The target is protein YqjC.

Target sequence: MNLLSKTALTLLLAAACVGASAADTRLAGCAAKRESIRSELQQAQEQGLSDKVAGLTRALDEVNAHCRDNALVERHNKKVLKAQAKVNQTERSLRLAQEANKEPKKIAKLEGKLEKARAELAALQAQQP

Starting binder sequence: SDDDDDNEEFLDKMVDDVFDLVKRIASSGNGGLSDEEIQELIDKLMKKYGAEDVADTLSFALS

All structures and binding changes described here are computed predictions, not measurements.

Carrying Phe60 to Lys and Ala61 to His, the binder is predicted to attach less firmly, so the starting sequence remains the working design. Phe60, in the binder's third helix, lies against target Val80, Leu81 and Gln84, whereas lysine reaches only Gln84. His61 keeps alanine's contact with target Leu81. Lost hydrophobic cover is a likely cause, although the bulkier histidine may contribute.

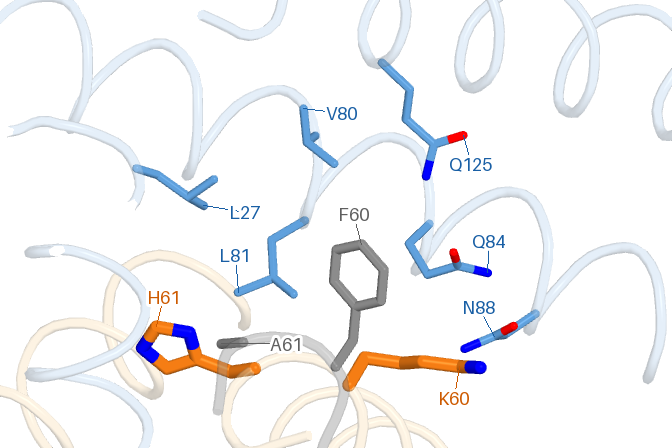
Phe60 to Lys and Ala61 to His near target Val80, Leu81 and Gln84, with old side chains gray, new ones orange and target residues blue. The close-ups each come from a single predicted structure, whose polar contacts are dashed; the description keeps to bonds found in a majority of the models.

Ala51 to Ser with Glu52 to Leu leaves the binder sticking about as before in the prediction. Position 51 has no stable contact either way. Leu52 rests against target Arg92, which glutamate only grazed, but this brings no evident benefit and the pair is not kept.

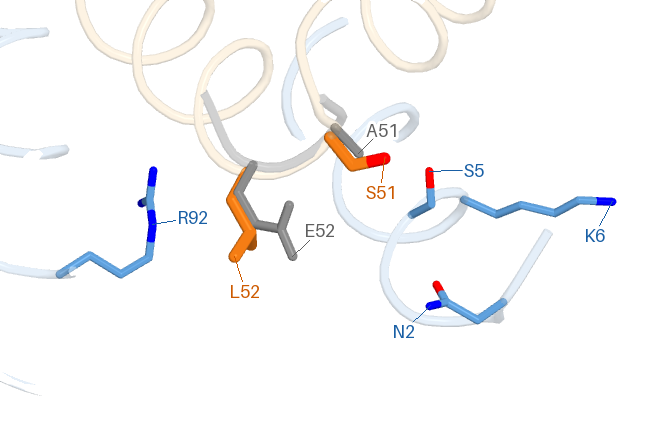
Glu52 to Leu and Ala51 to Ser, with target Ser5, Lys6 and Arg92.

The next trial examines Gln39 to Ala with Ile42 to Thr, and the computed result is parity with the working design. Both positions lie in the second helix and go from no stable contact to brushing target Leu9, with Thr42 also grazing target Leu13. Such glancing contacts appear to add little.

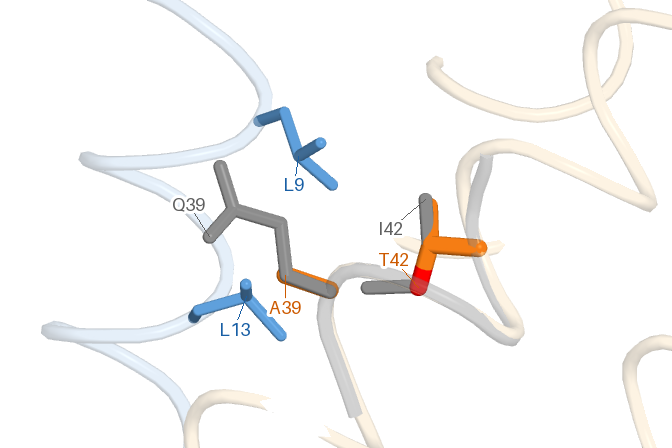
Ile42 to Thr and Gln39 to Ala near target Leu9 and Leu13, with the old binder laid onto the new pose.

The variant with Asp16 to Trp and Asp43 to Trp roughly keeps its predicted affinity. In the first helix, Asp16 trades a salt bridge with target Lys78 for tryptophan packing against the same lysine, while Trp43 only skims the target's N-terminal segment. The pose shifts, and packing may compensate for the lost charge pair.

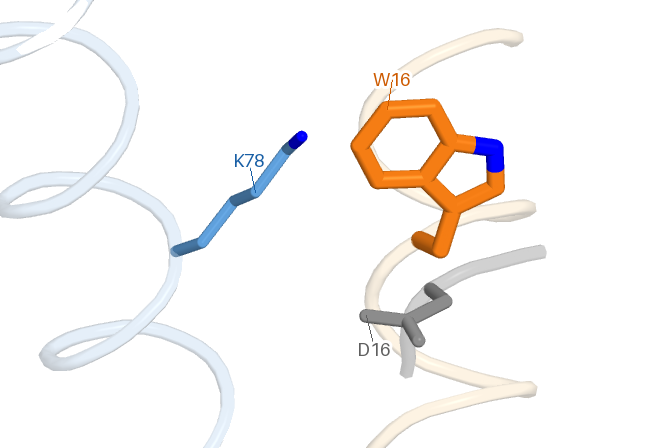
Asp16 to Trp beside target Lys78.

When introduced together, Val15 to Leu and Asp35 to Leu impair predicted binding. Leu15 touches target Leu81 and Lys82 just as valine did, and position 35 gains a contact with target Ala14. The binder shifts, however, and its Lys23 stops packing against target Glu74. The longer side chain at 15 may fit poorly, though the two mutations cannot be separated.

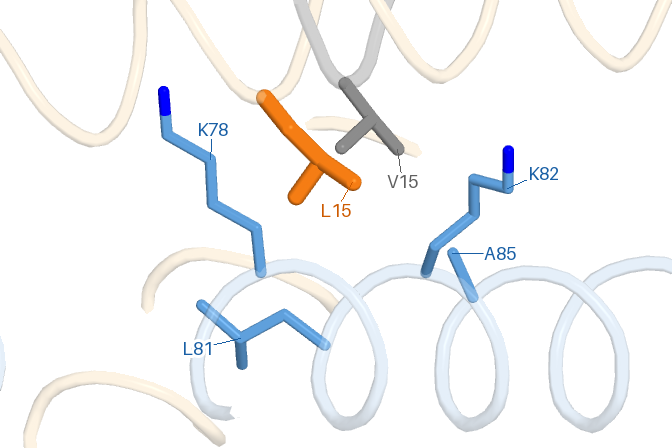
Val15 to Leu among target Lys78, Leu81, Lys82 and Ala85.

For the variant with Asn30 to Pro and Ala55 to Ser, predicted affinity stays about level. Loop position 30 has no lasting contact before or after, and Ser55 gains only a light touch on target Ser5 and Leu9. The loop seems to tolerate proline's restricted backbone.

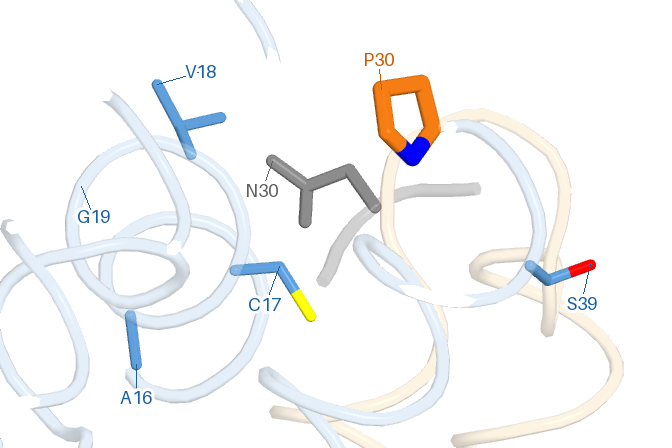
Asn30 to Pro, with target Ala16, Cys17, Val18 and Gly19.

With Leu11 to His and Gly29 to Asn, the binder is expected to attach less firmly. Leu11 lies against target Ala85, Lys86 and Gln89, but histidine retains only Ala85. In the shifted pose, binder Asn7 and Asp53 also lose their hydrogen bonds to target Gln89. Loop position 29 makes no stable contact, so the loss of leucine is the likelier cause.

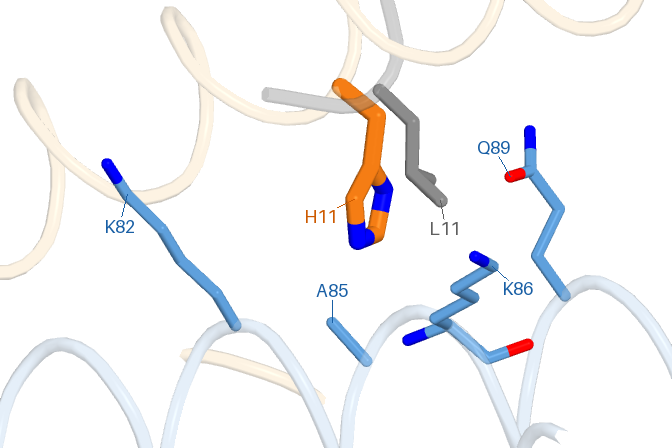
Leu11 to His near target Ala85, Lys86 and Gln89.

Put simply, Asp12 to Glu with Asp16 to Asn leaves the modelled binder sticking much as before. Glu12 preserves the salt bridge to target Lys82, and Asn16 replaces the one to target Lys78 with a hydrogen bond. As with tryptophan, position 16 seems able to engage that lysine without a charge.

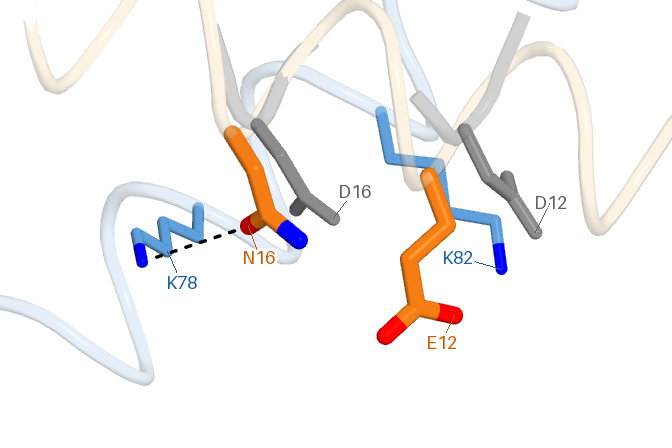
Asp16 to Asn and Asp12 to Glu beside target Lys78 and Lys82.

Binding is next examined for Met46 to Arg with Glu52 to Asp, and the prediction is parity with the working design. Position 46 stays out of contact. Asp52 forms a salt bridge with target Arg92, previously only grazed, but the pose shifts and binder Phe60 leaves target Val80. The gain and loss may cancel.

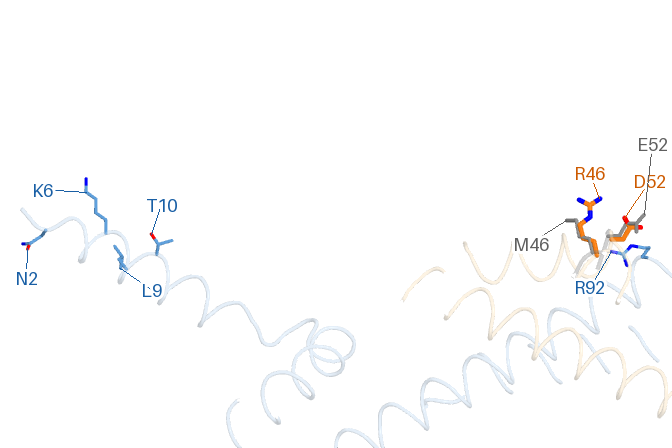
Glu52 to Asp and Met46 to Arg, with target Lys6, Leu9 and Arg92.

The variant with Phe19 to Pro and Asn30 to Val loses a great deal of predicted affinity. Phe19 ordinarily spans target Glu74, Asn77, Lys78 and Leu81, whereas binder Asn30 has no stable partner. The variant cannot be placed reliably, so its contacts are unknown. Proline removes the aromatic ring and cannot donate a backbone hydrogen bond, so it probably damages both the interface and the first helix.

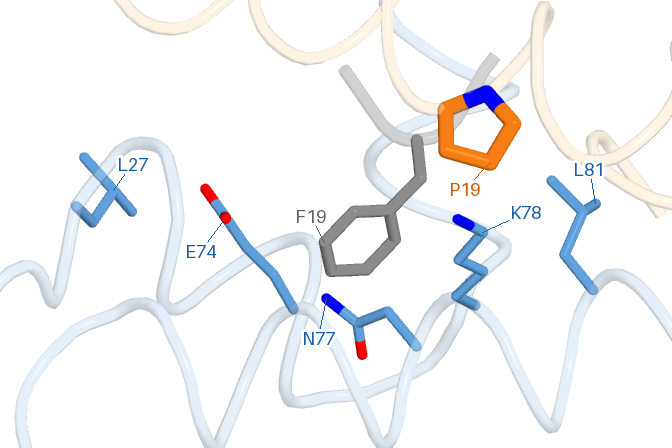
Phe19 to Pro, with target Glu74, Asn77, Lys78 and Leu81.

Introduced into this binder, Phe60 to Leu and Leu62 to Tyr weaken computed binding. Leu60 holds target Leu81 and Gln84 but misses Val80, while Tyr62 picks up target Ala16. As the pose moves, binder Phe19 loses target Asn77 and binder Ala61 loses target Leu81. Together with the lysine trial, this suggests that a broad ring suits position 60, although neither replacement is tested alone.

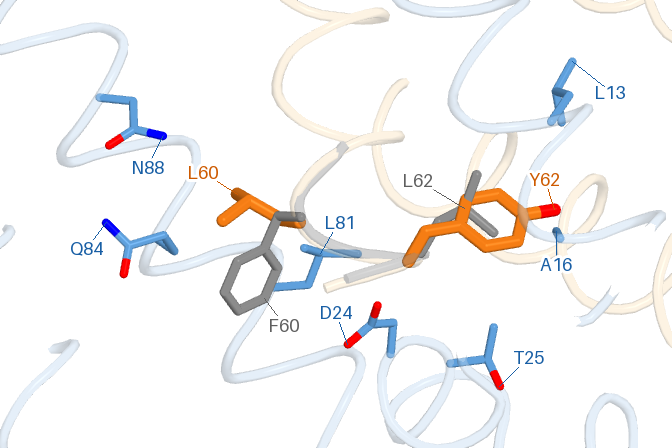
Phe60 to Leu and Leu62 to Tyr, with target Ala16, Leu81 and Gln84.

For Asp35 to Pro with Gln39 to Ala, expected affinity remains about level. Both second-helix positions go from no lasting contact to a faint touch on target Leu13, consistent with this helix contributing little to recognition.

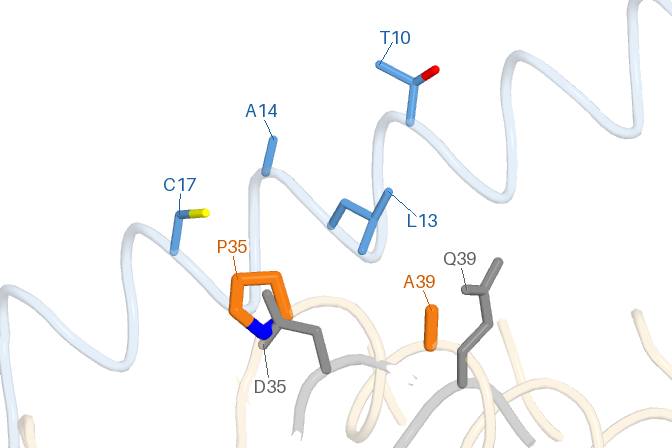
Gln39 to Ala and Asp35 to Pro near target Thr10, Leu13 and Ala14.

Carrying Leu11 to Asn and Ser28 to Asn, the binder is predicted to hold less firmly. Asn11 still touches target Ala85 and Gln89 and adds a hydrogen bond to the latter, but it loses target Lys86, and binder Asn7 loses its own bond to Gln89. Position 28 has no stable contact. Again a polar residue seems a poor substitute for leucine's nonpolar packing.

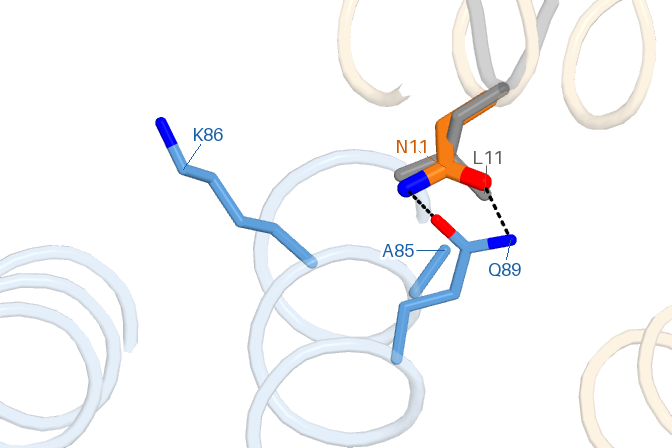
Leu11 to Asn beside target Ala85, Lys86 and Gln89.

Ala26 to Leu with Asp43 to Arg is expected to leave the binder sticking about as tightly as before. Alanine only brushed target Ala28, whereas leucine settles against it and target Thr25. Position 43 remains unengaged. The added packing brings no clear advantage, and the working design is still the starting sequence.

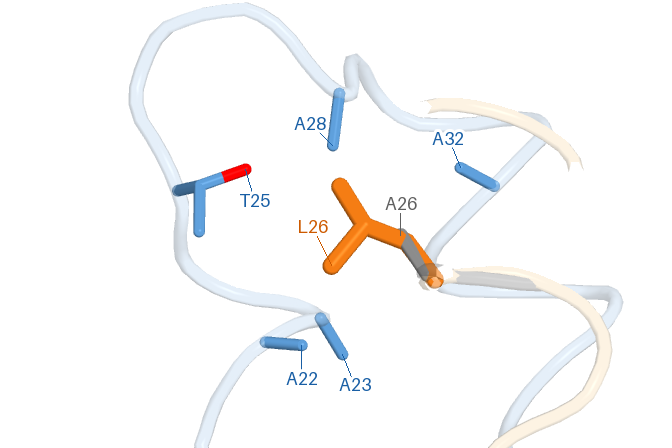
Ala26 to Leu near target Thr25 and Ala28, with the old binder laid onto the new pose.

The next trial examines Glu8 to Asp with Ala26 to Gln, and the result is a predicted gain in binding. Both mutations enter the working design. Asp8 keeps the salt bridge to target Lys86 with a shorter side chain, and position 26 swaps a faint contact with target Ala28 for one with Ala20. In the shifted pose, binder Ile38 meets target Leu13 and binder Phe60 leaves target Val80. These contacts do not clearly explain the gain.

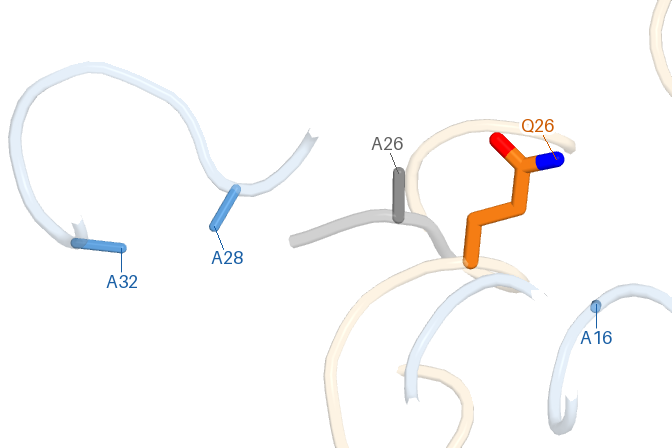
Ala26 to Gln, with target Ala16, Ala28 and Ala32.

The variant adding Phe19 to Tyr and Ile42 to Thr gains predicted affinity and becomes the working design. Tyrosine retains the ring's contacts with target Glu74, Asn77 and Lys78, reaches Leu81 as well, and forms a hydrogen bond to Asn77. Binder Asp8, Leu11 and Asp12 gain contacts with target Lys82, while binder Asp16 loses its salt bridge to it. Position 42 has no stable contact either way, making the new tyrosine hydroxyl the more plausible source of the gain.

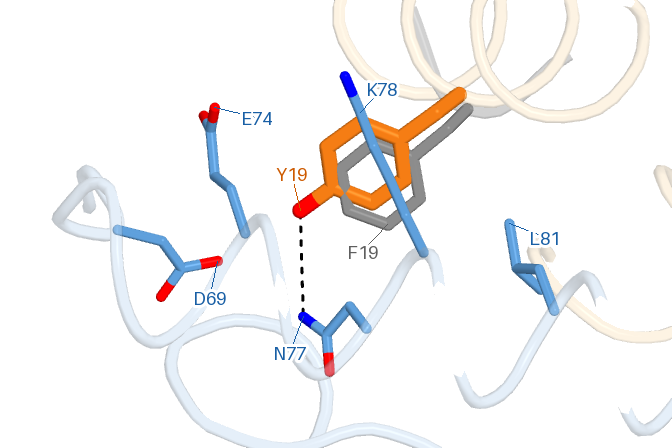
Phe19 to Tyr among target Glu74, Asn77, Lys78 and Leu81, with the old binder laid onto the new pose.

When added to this design, Ser28 to Gly and Ala61 to Ile impair modelled binding and are not kept. Glycine gives up serine's light contacts with target Asp61, Asn64 and Ala65. Isoleucine touches target Leu27 in addition to Leu81, but the binder shifts and the three newly gained contacts with target Lys82 disappear. Bulk at binder position 61 may displace the helices, or glycine may loosen the loop.

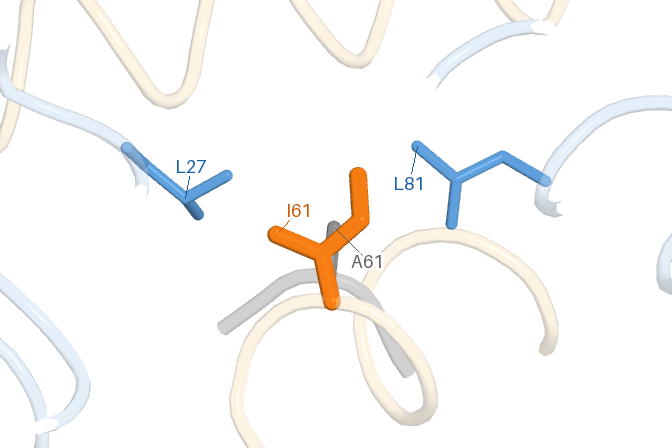
Ala61 to Ile near target Leu27 and Leu81, with the old binder laid onto the new pose.

For Tyr19 to Phe with Glu52 to Asp, predicted affinity falls relative to the working design. Phenylalanine touches the same four target residues but cannot hydrogen-bond to Asn77, and the same three contacts with target Lys82 are lost. Asp52 preserves the salt bridge that Glu52 now makes with target Arg92. Since Thr42 is still present, this reversal strengthens the case for the tyrosine hydroxyl.

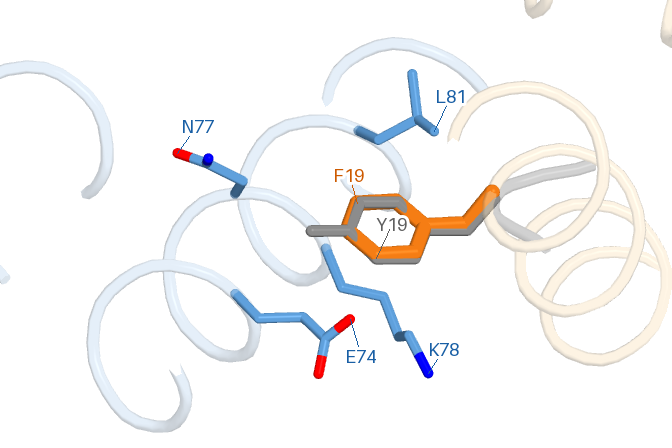
Tyr19 to Phe among target Glu74, Asn77, Lys78 and Leu81, with the old binder laid onto the new pose.

The best design carries Glu8 to Asp, Phe19 to Tyr, Ala26 to Gln and Ile42 to Thr. It is predicted to bind far better than the starting sequence, with a confidently modelled interface.

Final binder sequence: SDDDDDNDEFLDKMVDDVYDLVKRIQSSGNGGLSDEEIQELTDKLMKKYGAEDVADTLSFALS

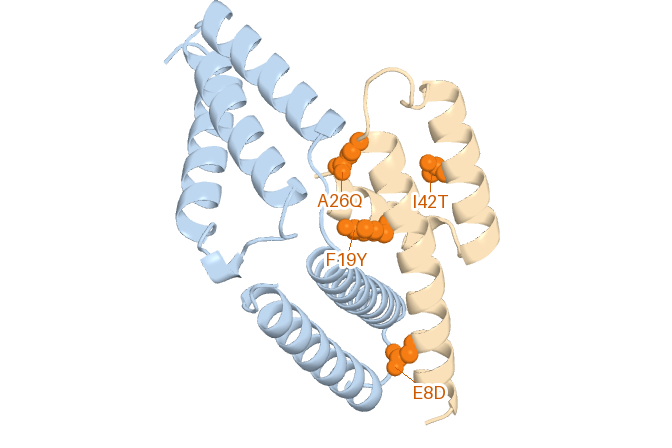
The whole final complex, with the target pale blue, the binder pale orange and side chains that differ from the start as orange spheres.

The predictions favor a binder whose first and third helices cover the target helix around Leu81. Binder Val15, Tyr19, Phe60 and Ala61 all meet that leucine, and Leu11 extends the packing toward target Gln89. Because mutations come in pairs, individual preferences are inferred: leucine at 11, compact side chains at 15 and 61, a broad ring at 60, and at 19 a ring that can also hydrogen-bond to target Asn77.

Around this core, the favored design sets acids against the target's basic residues. Binder Asp8, Asp12 and Asp16 pair with target Lys86, Lys82 and Lys78 respectively, although position 16 tolerates neutral replacements, and binder Glu52, Asp53 and Asp56 surround target Arg92. Binder Asn7 and Asp53 hydrogen-bond to target Gln89, and in the final model binder Gln26 bonds to target Arg34. Extra contacts with the target's N-terminal segment offer no consistent benefit. The predictions argue against proline at binder position 19, polar residues at 11, loss of the ring at 60, and added bulk at 15 or 61.